Designing a minibinder for a DUF4143 domain-containing protein from Methanomicrobia

Target sequence: MDTGLRNVVSFKFSEDIGRAIENLVFIELKRRSSQTEIYYWKNRGEVDFVIKNGMKVEELIQVCYSINEETEKREVRALVAALDEFGLVEGLIITDDIEREEEIGGRRIVFMPLWKWLLEAP

Starting binder: QKKSEEELLEEFFKEVREKFPPLIKEAREKVKSSSPSEKKRALKELIIALNQIAPEALAEVYEKFLKANQ

The predicted pose of the binder on its target:
Amino acid sequence: MDTGLRNVVSFKFSEDIGRAIENLVFIELKRRSSQTEIYYWKNRGEVDFVIKNGMKVEELIQVCYSINEETEKREVRALVAALDEFGLVEGLIITDDIEREEEIGGRRIVFMPLWKWLLEAP
Amino acid sequence: QKKSEEELLEEFFKEVREKFPPLIKEAREKVKSSSPSEKKRALKELIIALNQIAPEALAEVYEKFLKANQ
Repeated sequence: MDTGLRNVVSFKFSEDIGRAIENLVFIELKRRSSQTEIYYWKNRGEVDFVIKNGMKVEELIQVCYSINEETEKREVRALVAALDEFGLVEGLIITDDIEREEEIGGRRIVFMPLWKWLLEAP
Repeated sequence: QKKSEEELLEEFFKEVREKFPPLIKEAREKVKSSSPSEKKRALKELIIALNQIAPEALAEVYEKFLKANQ
């Protein structure tokens, strides 16, 4: 047993895919820019990725691969709260299959499938 | 352990930095004219390939980097 990492992966088979997706998003963000600082936000909710370039927070990204009505409401509320906190007008939710945009309180919430974000983004 | 988290993250990033760019480049070339469903399959294949090169470190990387803002 090296650091316990193998045990966590072994014992959480169904979460391995979810964790791999979050790690895939993380490594892709680092591939797009090695200078990017990436944070997790927890305050009036939780947001998976806070992208900071220098002193400026530039992007907020949720990963919600399996969306239902209850999880969507929670993820959107958290994202809107973070957008307000950092003074941003647009946030992203990476999903399995949902592609749409919503406007909430003057903030634009973009839902984008992982395959599109990863394989079609610049 | 003194060589735990940061050393594991460095080893993980070394592996990923070397192996991920060719994997994603191949996936993007494979699906340039493909349907959304074919792109979703290519995504699944990419995830499987990535997990095979560094499966033990993935959970650690997620927790370490995301906790930095806690």

All structures and binding effects described here are computed predictions, and none is a laboratory measurement.

The first candidate combines F20I and K40W and is a far poorer predicted binder than the starting design. Originally, F20 in binder helix 1 lies against the target's L24, I27, E28 and R31, while K40 in helix 2 forms a salt bridge with target D97 and leans on W115. The candidate, which gives up both a broad ring and a positive charge, has no reliable modelled pose.

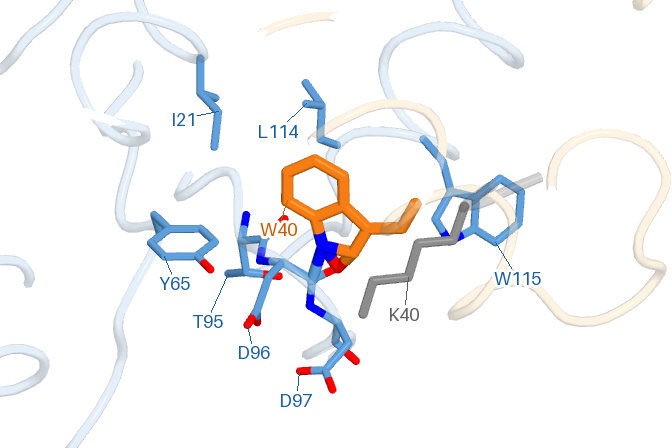
K40W near target D96, D97 and W115, with the old side chain gray, the new one orange and target residues blue. Dashes in these pictures mark polar contacts in a single prediction; a bond that most other predictions lack is treated as absent in the text.

K39R, K40R, L46F and Q70S together also give a far poorer predicted binder. In the incumbent, the best design so far, the lysines pair with target E120 and D97 and flank W115, and L46 meets target L118. Arginine preserves charge but changes shape. With no dependable pose, the cause remains open.

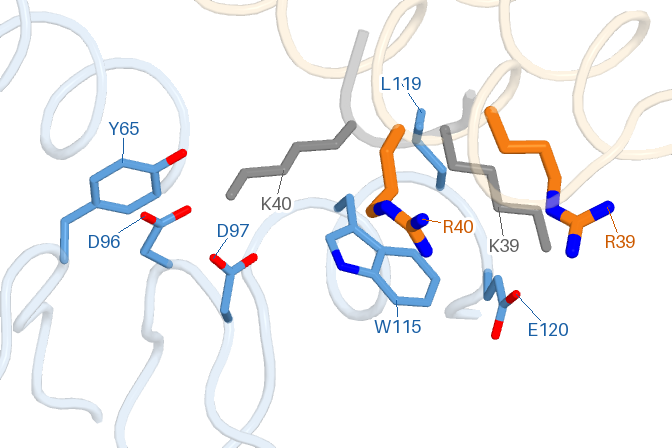
K39R and K40R overlaid on the earlier pose, near target D97, W115 and E120.

With A27E alone, the design is a far poorer predicted binder and finds no clear placement. A27, in helix 1, only grazes target L119. A longer, charged side chain probably fits badly beside that leucine.

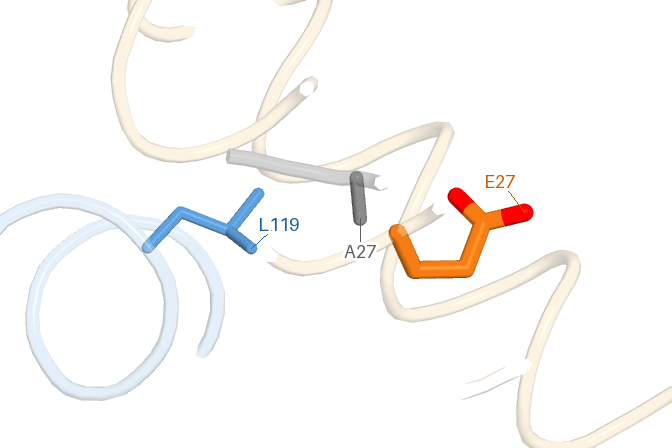
A27E overlaid on the earlier pose, beside target L119.

Combining I47T, P55A, L58M and V61I yields a far poorer predicted binder, again without a trustworthy pose. In helix 2, I47 rests on target L24 and L58 on N23, while the other positions lack steady contact. Polar threonine may weaken the hydrophobic packing, but its effect is not isolated.

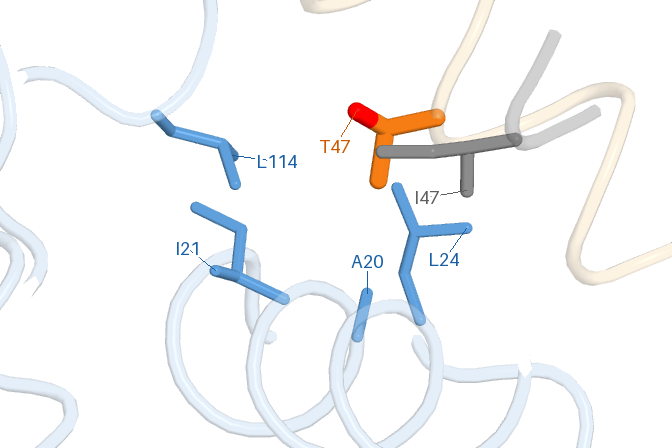
I47T near target A20, I21, L24 and L114.

L43V makes a far better predicted binder and becomes the incumbent. Leucine at this helix 2 position touches target L114 and W115; valine keeps both and adds L118 and L119. The pose shifts, bringing binder K39 against L119, while binder V31 and L46 lose their packing. The shorter side chain apparently lets the helix settle more snugly into this hydrophobic patch.

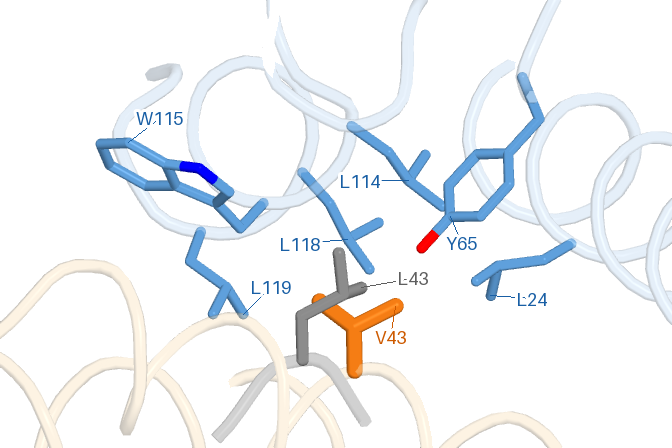
L43V among target L114, W115, L118 and L119.

Adding A54M and P55K produces a better predicted binder, and both are carried forward. Neither original helix 2 residue engages the target much. Now M54 reaches the target's F11, F13 and N23, and K55 lies along that same F13. The pose shifts again, setting binder R17 against target K30 despite their like charges. Long, flexible side chains seem to suit the target's aromatic loop, though the two mutations share the credit.

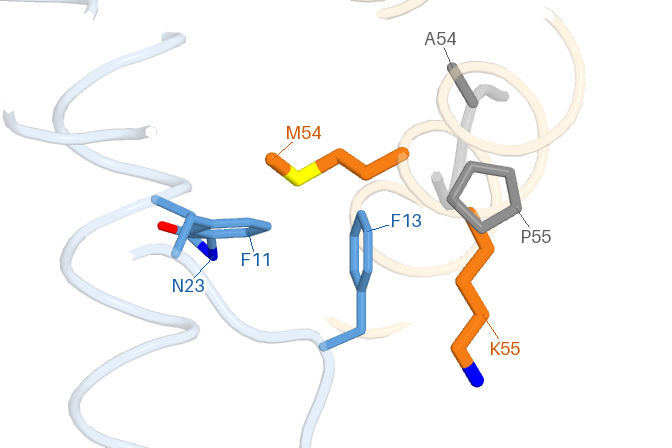
A54M and P55K in overlaid binders, near target F11, F13 and N23.

The candidate with P36F and K39W is a far poorer predicted binder. In the incumbent, both helix 2 positions touch target W115, and K39 also meets L119 and pairs with E120. The large rings may crowd W115, and tryptophan cannot form that salt bridge, but no reliable pose emerges to confirm either explanation.

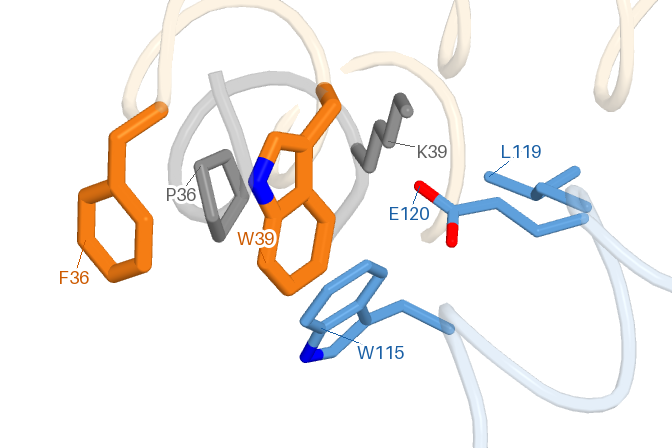
P36F and K39W overlaid on the earlier pose, near target W115, L119 and E120.

F12M with K40N gives a poorer predicted binder. Binder F12, in helix 1, packs against target F13, whereas methionine finds no steady partner. N40 still touches target W115 but loses the lysine's salt bridges to D96 and D97, and binder R28 loses its bridge to target E28. Reduced charge pairing, reduced ring packing or both could be responsible.

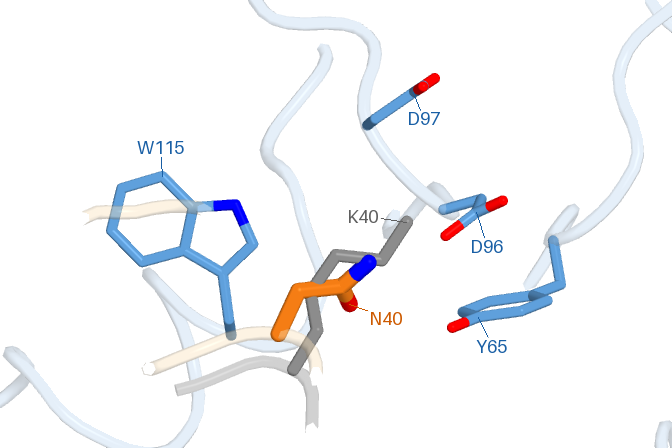
K40N near target D96, D97 and W115.

On its own, L50V makes a poorer predicted binder. L50, in helix 2, spans target L24 and I27, but valine reaches only L24. Binder M54 picks up I27, and binder R17 leaves target K30. This position appears to need more reach than valine offers.

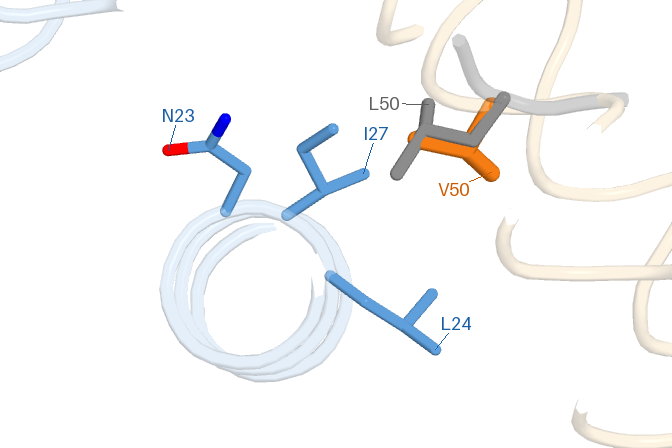
L50V facing target N23, L24 and I27.

A far poorer predicted binder results from K40R, V43F, L46S and L50Q, with no convincing pose. The incumbent's V43 nestles among target L114, W115, L118 and L119, where phenylalanine may be too bulky. Glutamine puts a polar group where L50 covers target L24 and I27, and arginine alters the partner of D96 and D97. These effects cannot be separated.

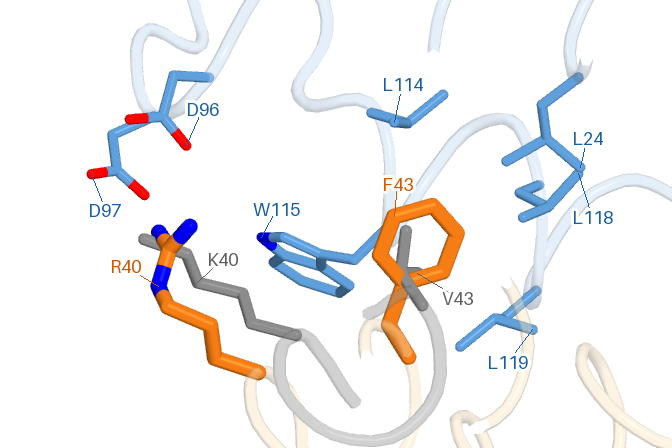
V43F and K40R overlaid on the earlier pose, near target D96, D97, W115 and L118.

F13I, F20Y, L50F and L58H together make a better predicted binder, the new incumbent. Y20 retains the phenylalanine's contacts and adds a hydrogen bond to target E28. F50 covers target N23 as well as L24 and I27. Binder I13 keeps target F26 and gains F11, while H58 gives up the leucine's contact with target F13. The added hydroxyl and broader packing plausibly help, although no mutation is tested alone.

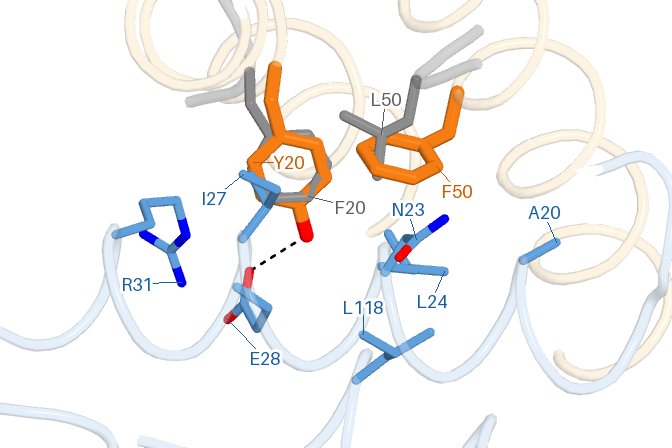
F20Y and L50F near target N23, L24, I27, E28 and R31.

With R17H, R28K, N51M and M54D, the candidate is a far poorer predicted binder. Binder R28, in helix 1, forms a salt bridge with target E28 and hydrogen bonds to the backbone of L118 and A121. Lysine loses these while remaining near positively charged target R31. D54 trades methionine's aromatic neighbours for a hydrogen bond to target N23, and H17 scarcely reaches target K30. Gains elsewhere, including M51 against target I17 and A20, evidently fail to compensate.

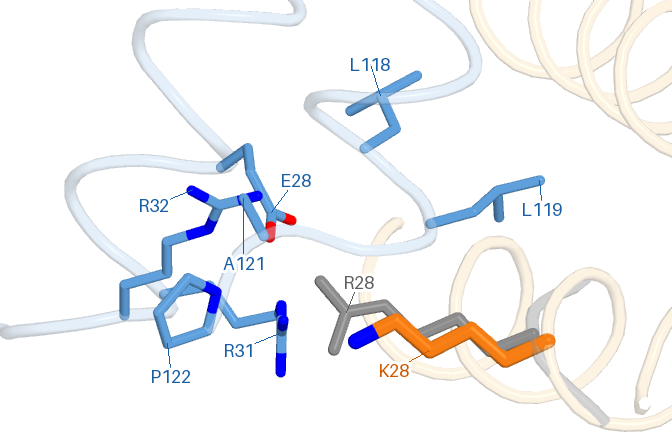
R28K near target E28, R31, L118 and A121.

Y20R, P21Q, K39M and K40H yield a far poorer predicted binder that cannot be placed with confidence. Binder Y20 and P21 both rest on target R31, which could repel an incoming arginine. Replacing the lysines also removes the charges that pair with target E120 and D97. Any of these changes may contribute.

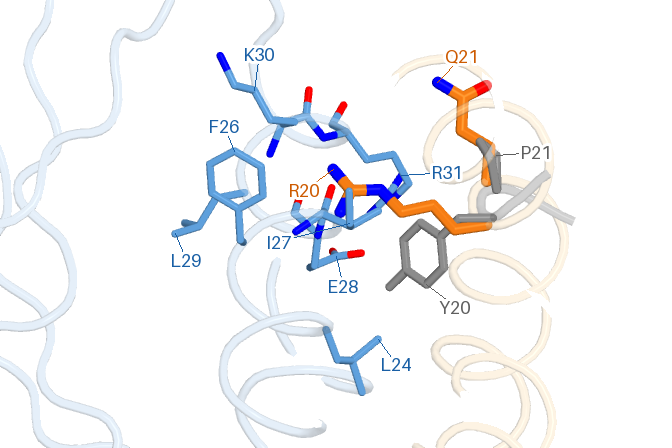
Y20R and P21Q overlaid on the earlier pose, near target I27, E28 and R31.

F12L is about as good a predicted binder as the incumbent, which stays. Binder F12 now touches target F11 and K12, and leucine keeps only F11. Meanwhile binder M54 gains K12 and binder N51 gains target F13, perhaps offsetting the loss. A ring seems dispensable here.

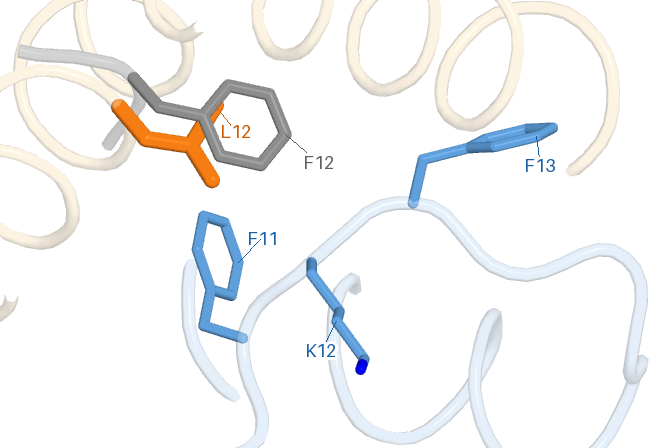
F12L beside target F11, K12 and F13.

Pairing R17Y with Y20L gives a far poorer predicted binder. Y17 removes the like-charge encounter with target K30 and adds packing on I27. However, L20 retains only I27, losing target L24, E28 and R31 along with the hydrogen bond. Binder I13 and I24 also lose contacts. Removing the ring at position 20 is the likelier cause, though it is not isolated.

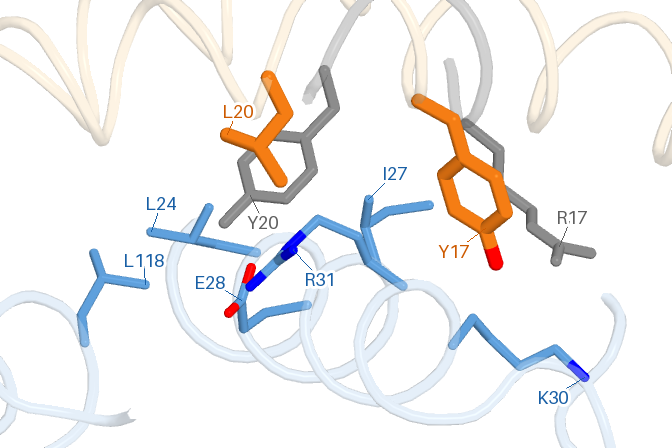
R17Y and Y20L near target L24, I27, E28, K30 and R31.

F12L with binder K30R is neither a clearly better nor a clearly poorer predicted binder, so neither mutation is kept. The contacts change as they do with F12L alone. Position 30, in helix 1, has no steady target partner as lysine or arginine, which probably explains its indifference.

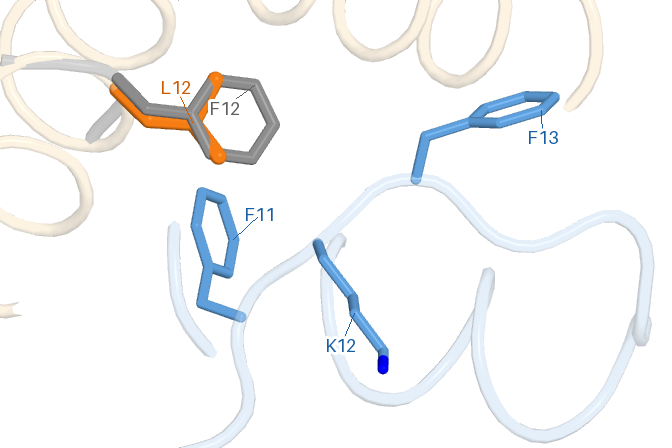
F12L near target F11, K12 and F13.

The best design overall carries F13I, F20Y, L43V, L50F, A54M, P55K and L58H. It is a far better predicted binder than the start, with a confidently modelled interface.

Final binder: QKKSEEELLEEFIKEVREKYPPLIKEAREKVKSSSPSEKKRAVKELIIAFNQIMKEAHAEVYEKFLKANQ

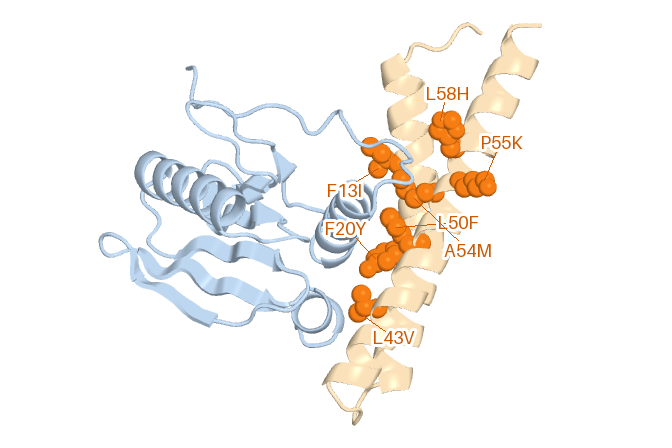
The final complex, with the target pale blue, the binder pale orange and side chains that differ from the start as orange spheres.

The predictions favor fitting hydrophobic side chains to each patch of this target. Compact valine at binder position 43, the clearest single gain, suits target L114, W115, L118 and L119. Position 50 needs more reach, from leucine or phenylalanine, to cover target L24 and I27. Position 20 favors an aromatic ring, with tyrosine also bonding to target E28. Long side chains at 54 and 55 suit the loop bearing target F11 and F13.

Around this core, the predictions favor keeping binder K39 and K40 opposite target E120 and D97, and binder R28 for its salt bridge and backbone hydrogen bonds, although this evidence comes from combined mutations. They argue against glutamate at 27 and valine at 50 and, more tentatively, against bulky rings at 36, 39, 40 and 43 or polar replacements at 47, 50 and 54.